# Replacements in a minibinder against mannose-6-phosphate isomerase

The binder covers a surface of strands and loops on a bacterial mannose-6-phosphate isomerase of the cupin superfamily, where charged side chains lie among aromatic and aliphatic ones. It is a 91-residue minibinder that faces this target with its third and fourth helices.

Target sequence: MQFIDASSFSAERPWGALDVAEIDNASIRLHWTDEPYVWHINDGPEVFVVLDGTIDMHYRSEGNERVELLTPGRICYAESGDEHVAHPAPEARILVIERKGSI

Starting binder: GEEELFEAAKKLAKQAADALKNDDAEEMERLYEPLEAAVEAYKNVAPGSPLQLYVNQGLFILVNAIDARKLGDESDYKQYARKQIKLAKKL

Predicted complex (target, then binder):
């Protein structure tokens, strides 16, 4: 049995991760970050769960940039073709569930 | 033009994927400058395009793979290698 406290997790670099589990072809990783990710286009489904801190999730909808505030307990589900970038405000711990090697 | 940028992006993506797949540290370090230059070039020619996003992702993945390698984080490195291979296939 393993137990993880997300609120105390930190990494040596932004978006550094602790591998929580691999279930079949899905990876489940706990990230810490104090810097934005990169604007990207998803190549598959991704579940993004804020466990501590705050994320401003920037995404594009019908050609317009929008921002959704993610606080602990909020979940973002992104699909193939979705364009987005996560911005910590000012730092966050996030559980990310996606296929191994998803872009 | 945009066609020339697309062919350059395909080449760089393939080179980056091969470098990560082969754990080729010298090639990873070499590819930083060409990818950074490509990011700047695509901002000017095709801002907001899928191609610009793919090139940005390619540079981000390379930087993080280099960092993971330096830290000895084998799991994280393998994740970035898979991401780069998948990105190259999209182009």
């Amino acid at each position: 049995m393993q137990f993880i406290d997300a609120s105390s997790f930190s990494a040596e670099r932004p978006w550094g991760a602790l591998d929580v589990a691999e279930i079949d072809n899905a990876s489940i990783r706990l990230h810490w970050t104090d810097e934005p990710y990169v604007w990207h286009i998803n190549d598959g489904p991704e579940v993004f769960v804020v466990l501590d801190g705050t994320i401003d999730m920037h995404y594009r909808s019908e050609g317009n940039e929008r921002v959704e505030l993610l606080t602990p307990g909020r979940i973002c589900y992104a699909e193939s073709g979705d364009e987005h970038v996560a911005h910590p405000a000012p730092e966050a711990r996030i559980l990310v569930i996606e296929r191994k090697g998803s872009i | 033009g945009e066609e020339e940028l697309f062919e350059a992006a395909k080449k760089l993506a393939k080179q980056a994927a091969d470098a990560l797949k082969n754990d080729d540290a010298e090639e990873m370090e070499r590819l930083y400058e060409p990818l950074e230059a490509a990011v700047e070039a695509y901002k000017n020619v095709a801002p907001g395009s899928p191609l610009q996003l793919y090139v940005n992702q390619g540079l981000f993945i390379l930087v993080n793979a280099i960092d993971a390698r330096k830290l000895g984080d084998e799991s994280d490195y393998k994740q970035y290698a898979r991401k780069q291979i998948k990105l190259a296939k999209k182009l």

All structures and effects on binding described here are computed, not measured. Each variant is built on and compared with the reference, the best design so far, and its replacements are carried forward only if it ranks better.

## Asp76Arg and Arg82Gly

Problem: In binder helix 4, Asp76 forms salt bridges with target Arg13 and Arg29, and Arg82 rests against target Gly101. What happens with arginine at 76 and glycine at 82?

Solution: Predicted binding is weaker, and the binder cannot be placed reliably. Arg76 probably repels the target arginines, and glycine may loosen the helix.

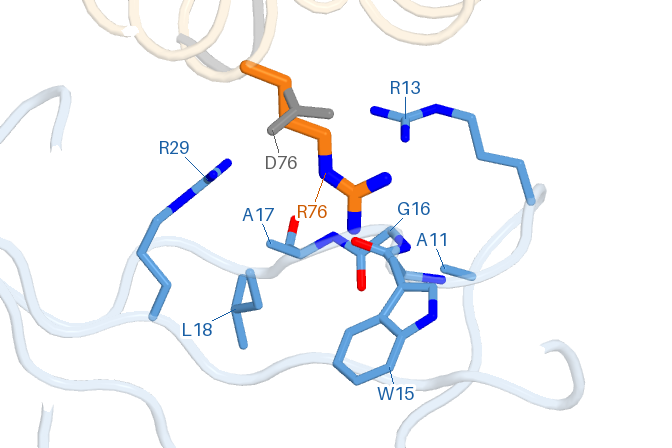
Asp76Arg laid onto the reference pose, with the old side chain gray, the new one orange and target residues, including Arg13 and Arg29, blue. The close-ups each come from a single predicted structure, whose polar contacts are dashed; a bond that most other predictions lack is treated as absent in the text.

## Asp67Arg and Ala68Pro

Problem: Asp67 and Ala68 in binder helix 3 only graze target Arg13. How do arginine and proline fare in their places?

Solution: The variant ranks worse, with no dependable pose. Either charge repulsion or a proline-distorted helix could be responsible.

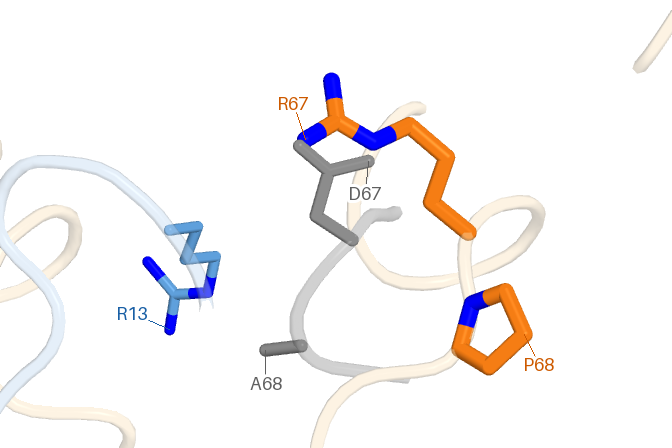
Asp67Arg and Ala68Pro laid onto the reference pose beside target Arg13.

## Leu87Val

Problem: Leu87 in binder helix 4 lies against target Ile103. What does the shorter valine do?

Solution: Predicted affinity increases, and this becomes the reference. Val87 still meets Ile103, while binder Lys83 gains contact with Ile103 and Lys86 with target Gly101, though binder Leu53 loses target Trp39. A smaller side chain may let the target's terminal loop settle closer.

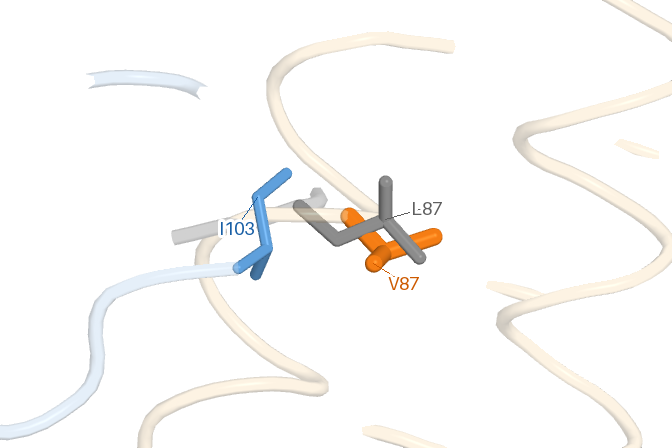
Leu87Val beside target Ile103.

## Phe60Ile

Problem: Phe60 in binder helix 3 presses against target Tyr37 and Val38. Can isoleucine take its role?

Solution: Computed binding goes down sharply, and the pose becomes uncertain. Isoleucine is also hydrophobic, so this patch probably needs the ring's reach and flat shape.

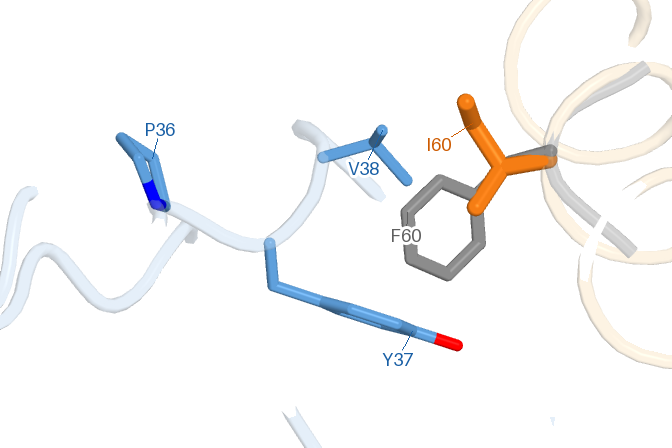
Phe60Ile with target Pro36, Tyr37 and Val38.

## Leu53Ile and Asp67Thr

Problem: In binder helix 3, Leu53 contacts target Ile41 and Glu83, and Asp67 brushes target Arg13. What follows from isoleucine and threonine, respectively?

Solution: The rank is about the same, so the reference stays. Ile53 adds target His40 to the old contacts, Thr67 remains marginal, and binder Lys83 loses target Ile103. Similar hydrophobic bulk at 53 seems to serve equally well.

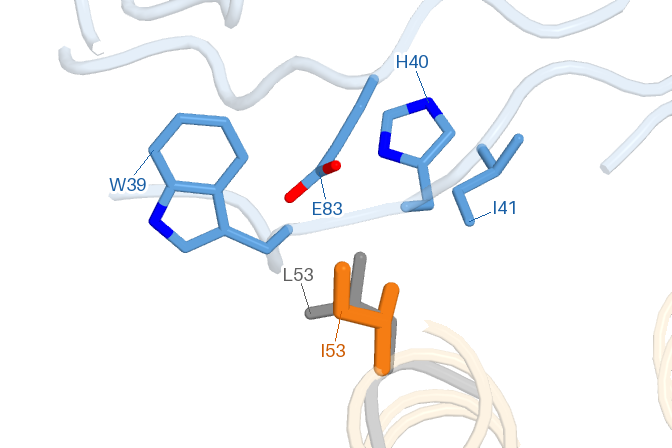
Leu53Ile with target His40, Ile41 and Glu83.

## Phe60Tyr and Lys83Tyr

Problem: Binder Phe60 covers target Tyr37 and Val38. Binder Lys83 pairs with target Glu98, hydrogen-bonds to the target's Ser102 backbone and touches its Gly101 and Ile103. What if both become tyrosine?

Solution: Predicted affinity decreases, and no reliable pose emerges. The salt bridge is no longer possible, and a hydroxyl at 60 may fit poorly, but the effects cannot be separated.

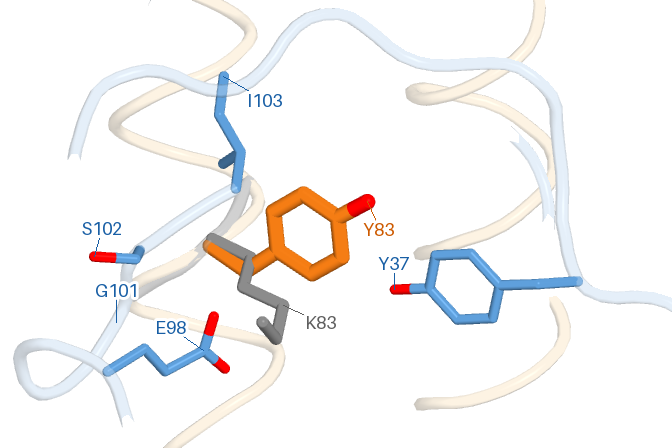
Lys83Tyr laid onto the reference pose near target Glu98 and Ser102.

## Asn56Leu and Arg82Tyr

Problem: Binder Asn56, in helix 3, skims target Val38. Binder Arg82 touches target Gly101, near the target's like-charged Lys100. How do leucine at 56 and tyrosine at 82 compare?

Solution: Predicted binding is far weaker, although a possible repulsion is removed. With the pose uncertain, no contacts can explain why.

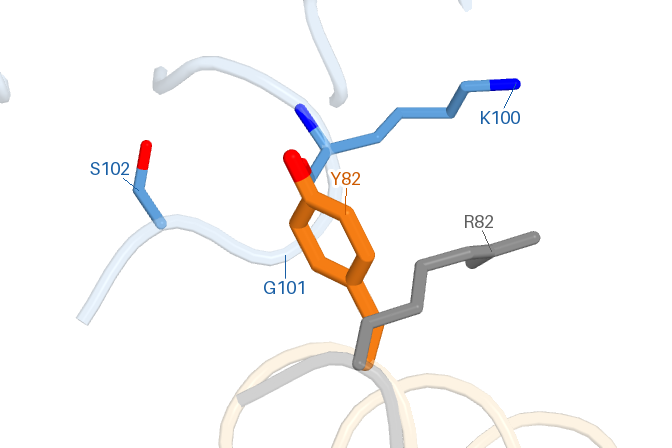
Arg82Tyr laid onto the reference pose near target Lys100 and Gly101.

## Asp76Tyr

Problem: Binder Asp76 pairs with target Arg13 and Arg29. What does tyrosine do here?

Solution: The variant ranks far worse and has no trustworthy pose. This lone replacement suggests that a small acidic side chain matters beside these arginines.

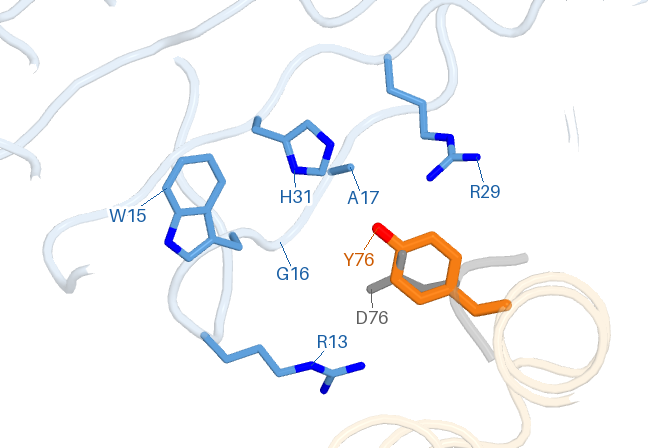
Asp76Tyr with target Arg13, Trp15 and Arg29.

## Gln57His and Gln79Tyr

Problem: Gln57 in binder helix 3 touches target His40, and Gln79 in helix 4 hydrogen-bonds to the backbone of target Gly101. What comes of histidine at 57 and tyrosine at 79?

Solution: Computed binding goes up greatly, and both enter the reference. His57 hydrogen-bonds to target Tyr37 and nestles against it and target Val38, His40 and Ile103. Tyr79 lies on target Arg29 and His31. The rings probably fill the interface more fully, though neither can be credited alone.

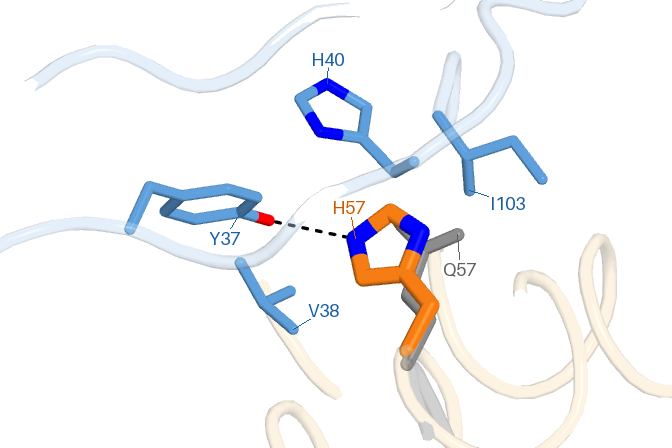
Gln57His with target Tyr37, Val38, His40 and Ile103.

## Tyr54Thr and Asp67Asn

Problem: In binder helix 3, Tyr54 contacts target Ile41 and Ile103, while Asp67 hardly reaches target Arg13. How do threonine at 54 and asparagine at 67 rank?

Solution: They rank worse. Thr54 makes no lasting contact. Asn67 meets Arg13, but binder Leu71 and Asp76 lose their hold on that arginine. These losses seem to outweigh new contacts from binder Tyr79 and Arg82.

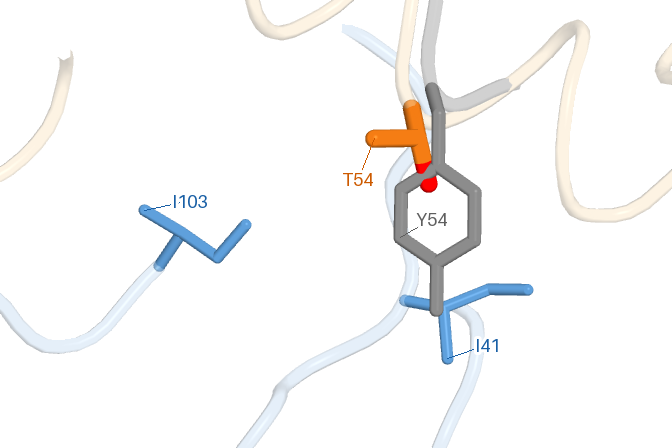
Tyr54Thr with target Ile41 and Ile103.

## Tyr80Glu

Problem: Tyr80 in binder helix 4 lightly touches target Arg13 and Trp15. What is the effect of glutamate?

Solution: Predicted affinity decreases steeply, leaving the pose in doubt. A charge may be costly beside the tryptophan, or the ring may support the binder's own fold.

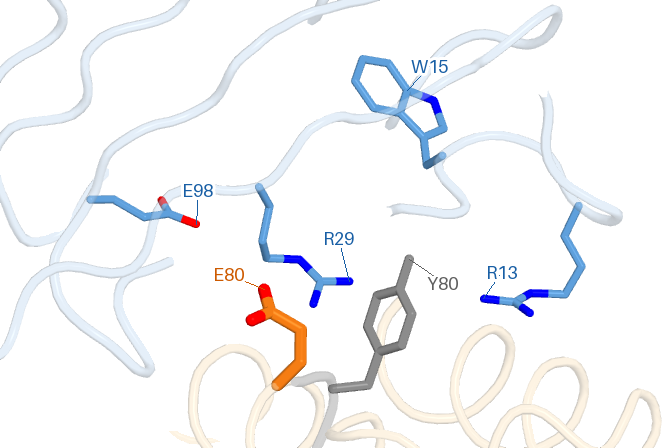
Tyr80Glu laid onto the reference pose near target Arg13, Trp15 and Glu98.

## Asn56Ile and Lys86Tyr

Problem: Binder Asn56 now rests on target Val38. Lys86, in helix 4, forms a salt bridge with target Asp43 and touches target Ile103. What do isoleucine at 56 and tyrosine at 86 bring?

Solution: Computed binding goes down. Ile56 keeps Val38, while Tyr86 shifts to target Arg99 and Gly101, hydrogen-bonding to the arginine. The lost salt bridge is a plausible cause, though Ile56 may contribute.

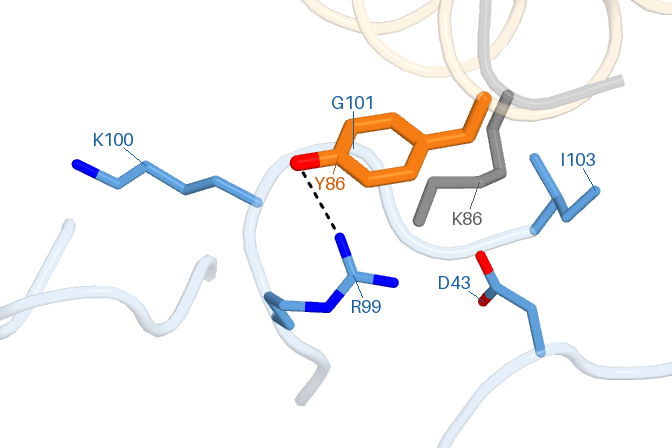
Lys86Tyr with target Asp43, Arg99 and Gly101.

## Tyr54Arg

Problem: Binder Tyr54 leans on target Ile41 and Ile103. How does arginine fare instead?

Solution: Predicted binding is stronger, making this the reference. Arg54 hydrogen-bonds to the backbone of Ile41. Its length probably lets it reach a polar partner that the short threonine cannot.

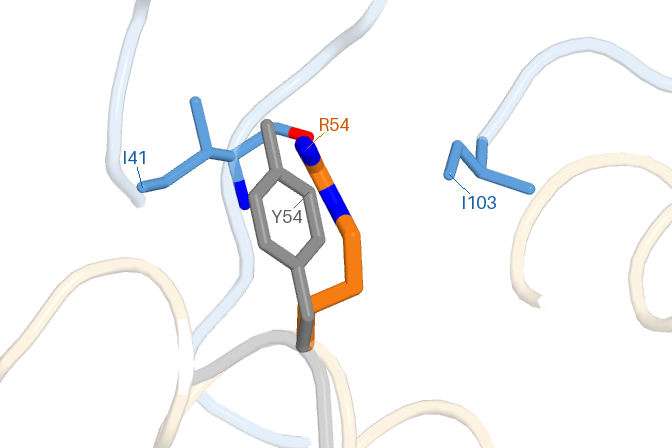
Tyr54Arg with target Ile41 and Ile103.

## Leu53Ser and Leu71Arg

Problem: At opposite ends of binder helix 3, Leu53 contacts target Ile41 and Glu83, and Leu71 contacts target Glu12 and Arg13. What if they become serine and arginine, respectively?

Solution: The variant ranks far worse. Ser53 touches target Trp39 and hydrogen-bonds to Glu83, but both it and binder Pro50 lose Ile41. Arg71 puts a positive charge beside Arg13. Lost hydrophobic packing and repulsion may both count.

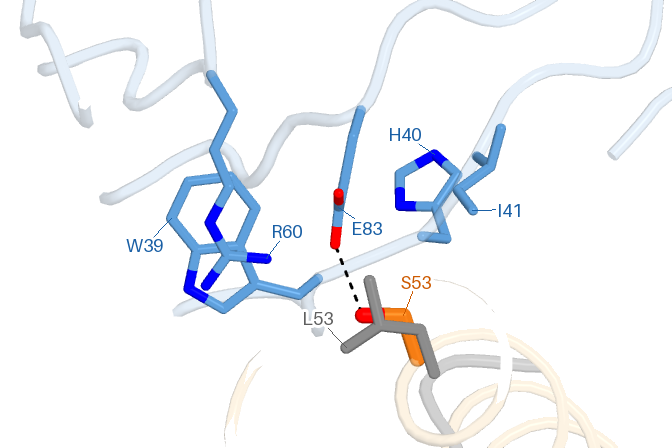
Leu53Ser with target Trp39, Ile41 and Glu83.

## Pro50Arg and Leu71Phe

Problem: Pro50 in binder helix 3 touches target Ile41, and Leu71 meets target Glu12 and Arg13. What do arginine at 50 and phenylalanine at 71 change?

Solution: Predicted affinity holds about level, and neither is kept. Both preserve the old contacts, while salt bridges form from Arg50 to target Glu83 and from binder Asp73 to target Arg13. Such pairs may add little if exposed to water.

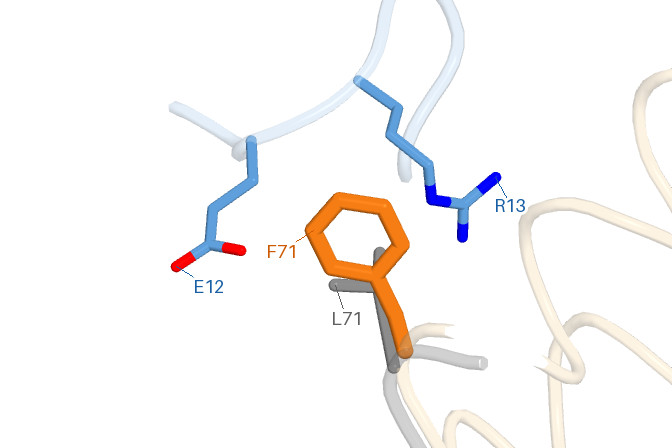
Leu71Phe with target Glu12 and Arg13.

## Lys83Gln

Problem: Binder Lys83 engages the target through Glu98, Ile103 and the Ser102 backbone. How does neutral glutamine compare?

Solution: Computed binding goes down a long way. Gln83 only grazes Glu98, and binder His57 and Tyr79 also lose some packing. Lysine's charge and reach appear to anchor this region.

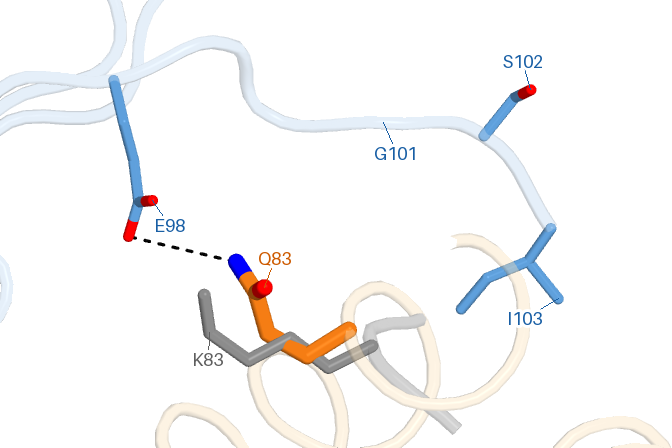
Lys83Gln with target Glu98, Ser102 and Ile103.

## Leu71Tyr

Problem: Binder Leu71 sits against the target loop bearing Glu12 and Arg13. What happens with tyrosine?

Solution: Predicted binding is much weaker. Tyr71 touches the same residues, so the contacts do not explain it. Since phenylalanine is tolerated alongside Pro50Arg, the hydroxyl may be at fault.

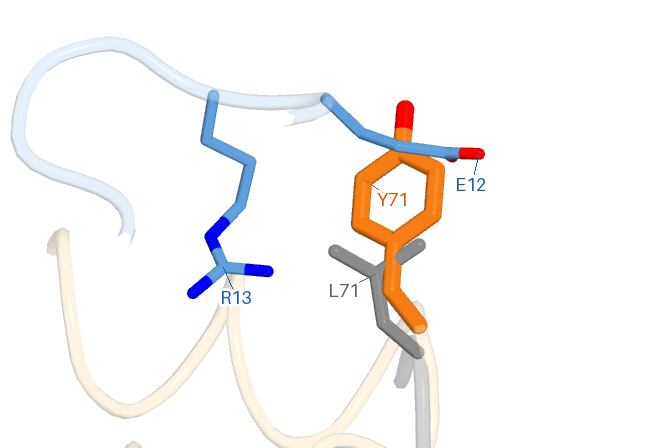
Leu71Tyr with target Glu12 and Arg13.

## Ile61Leu and Tyr80Phe

Problem: Ile61 in binder helix 3 has no consistent target contact, and binder Tyr80 just reaches target Trp15. What results from leucine at 61 and phenylalanine at 80?

Solution: The variant ranks better and becomes the reference. Phe80 settles against Trp15, and Leu61 brushes target Tyr37. Binder Ser75 gains a hydrogen bond to target Arg29, and Asp76 one to the backbone of target Ala17. Dropping the hydroxyl may seat helix 4 better, though Leu61 could share the credit.

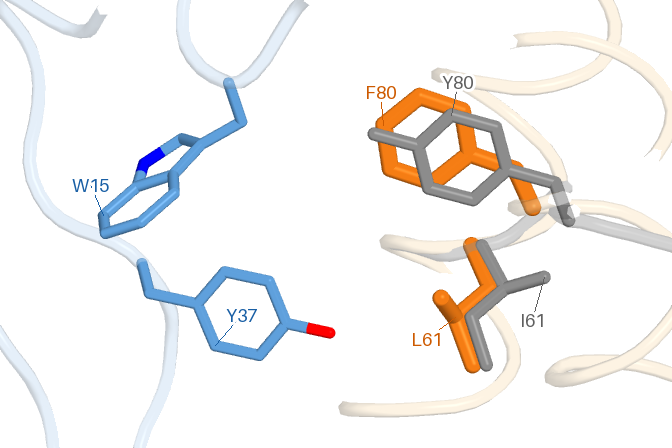
Tyr80Phe and Ile61Leu with target Trp15 and Tyr37.

## Asp76Tyr and Lys83Gln

Problem: Binder Asp76 now engages target Gly16, Ala17 and Arg29, while binder Lys83 holds target Glu98 and the terminal loop. How do tyrosine at 76 and glutamine at 83 behave together?

Solution: Predicted affinity decreases greatly, as with each alone. Tyr76 lies on target Ala11, Gly16 and Ala17, and Gln83 scarcely meets target Glu98 and Ser102. The new packing apparently cannot make up for the lost salt bridges.

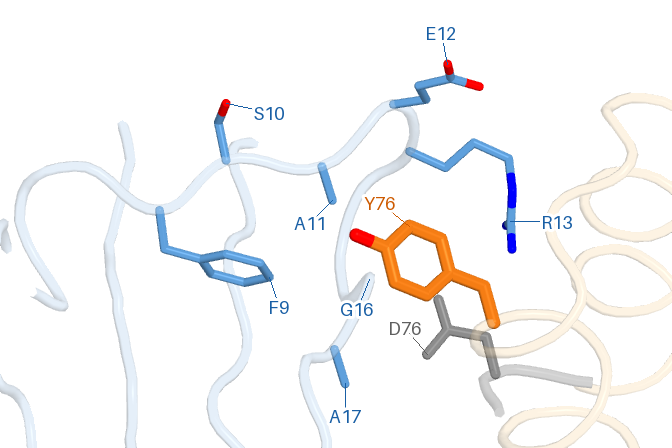
Asp76Tyr with target Ala11, Gly16 and Ala17.

## What this target wants from a binder

The best design carries Tyr54Arg, Gln57His, Ile61Leu, Gln79Tyr, Tyr80Phe and Leu87Val. It ranks far better than the start, and its interface is predicted with confidence.

Final binder: GEEELFEAAKKLAKQAADALKNDDAEEMERLYEPLEAAVEAYKNVAPGSPLQLRVNHGLFLLVNAIDARKLGDESDYKYFARKQIKVAKKL

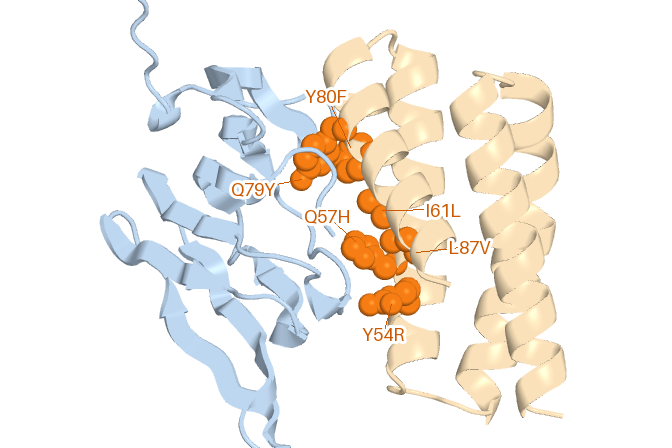
The final complex, with the target pale blue, the binder pale orange and side chains that differ from the start as orange spheres.

On binder helix 4, the predictions favor complementary charges: aspartate at 76 for target Arg29, lysine at 83 for target Glu98 and, less certainly, lysine at 86 for target Asp43. Around these they favor tyrosine at 79 over target Arg29 and His31, phenylalanine at 80 against target Trp15, and compact valine at 87 against target Ile103.

On helix 3, they favor histidine at 57 and phenylalanine at 60 over target Tyr37 and Val38, an aliphatic side chain at 53 against target Ile41, and arginine at 54. The support for His57 with Tyr79, and for Leu61 with Phe80, comes only from pairs.

The predictions disfavor removing the charge at 76 or 83, isoleucine at 60, glutamate at 80 and tyrosine at 71. Paired replacements also caution against positive charge near target Arg13, small polar residues at 53 or 54, and proline or glycine within the contacting helices.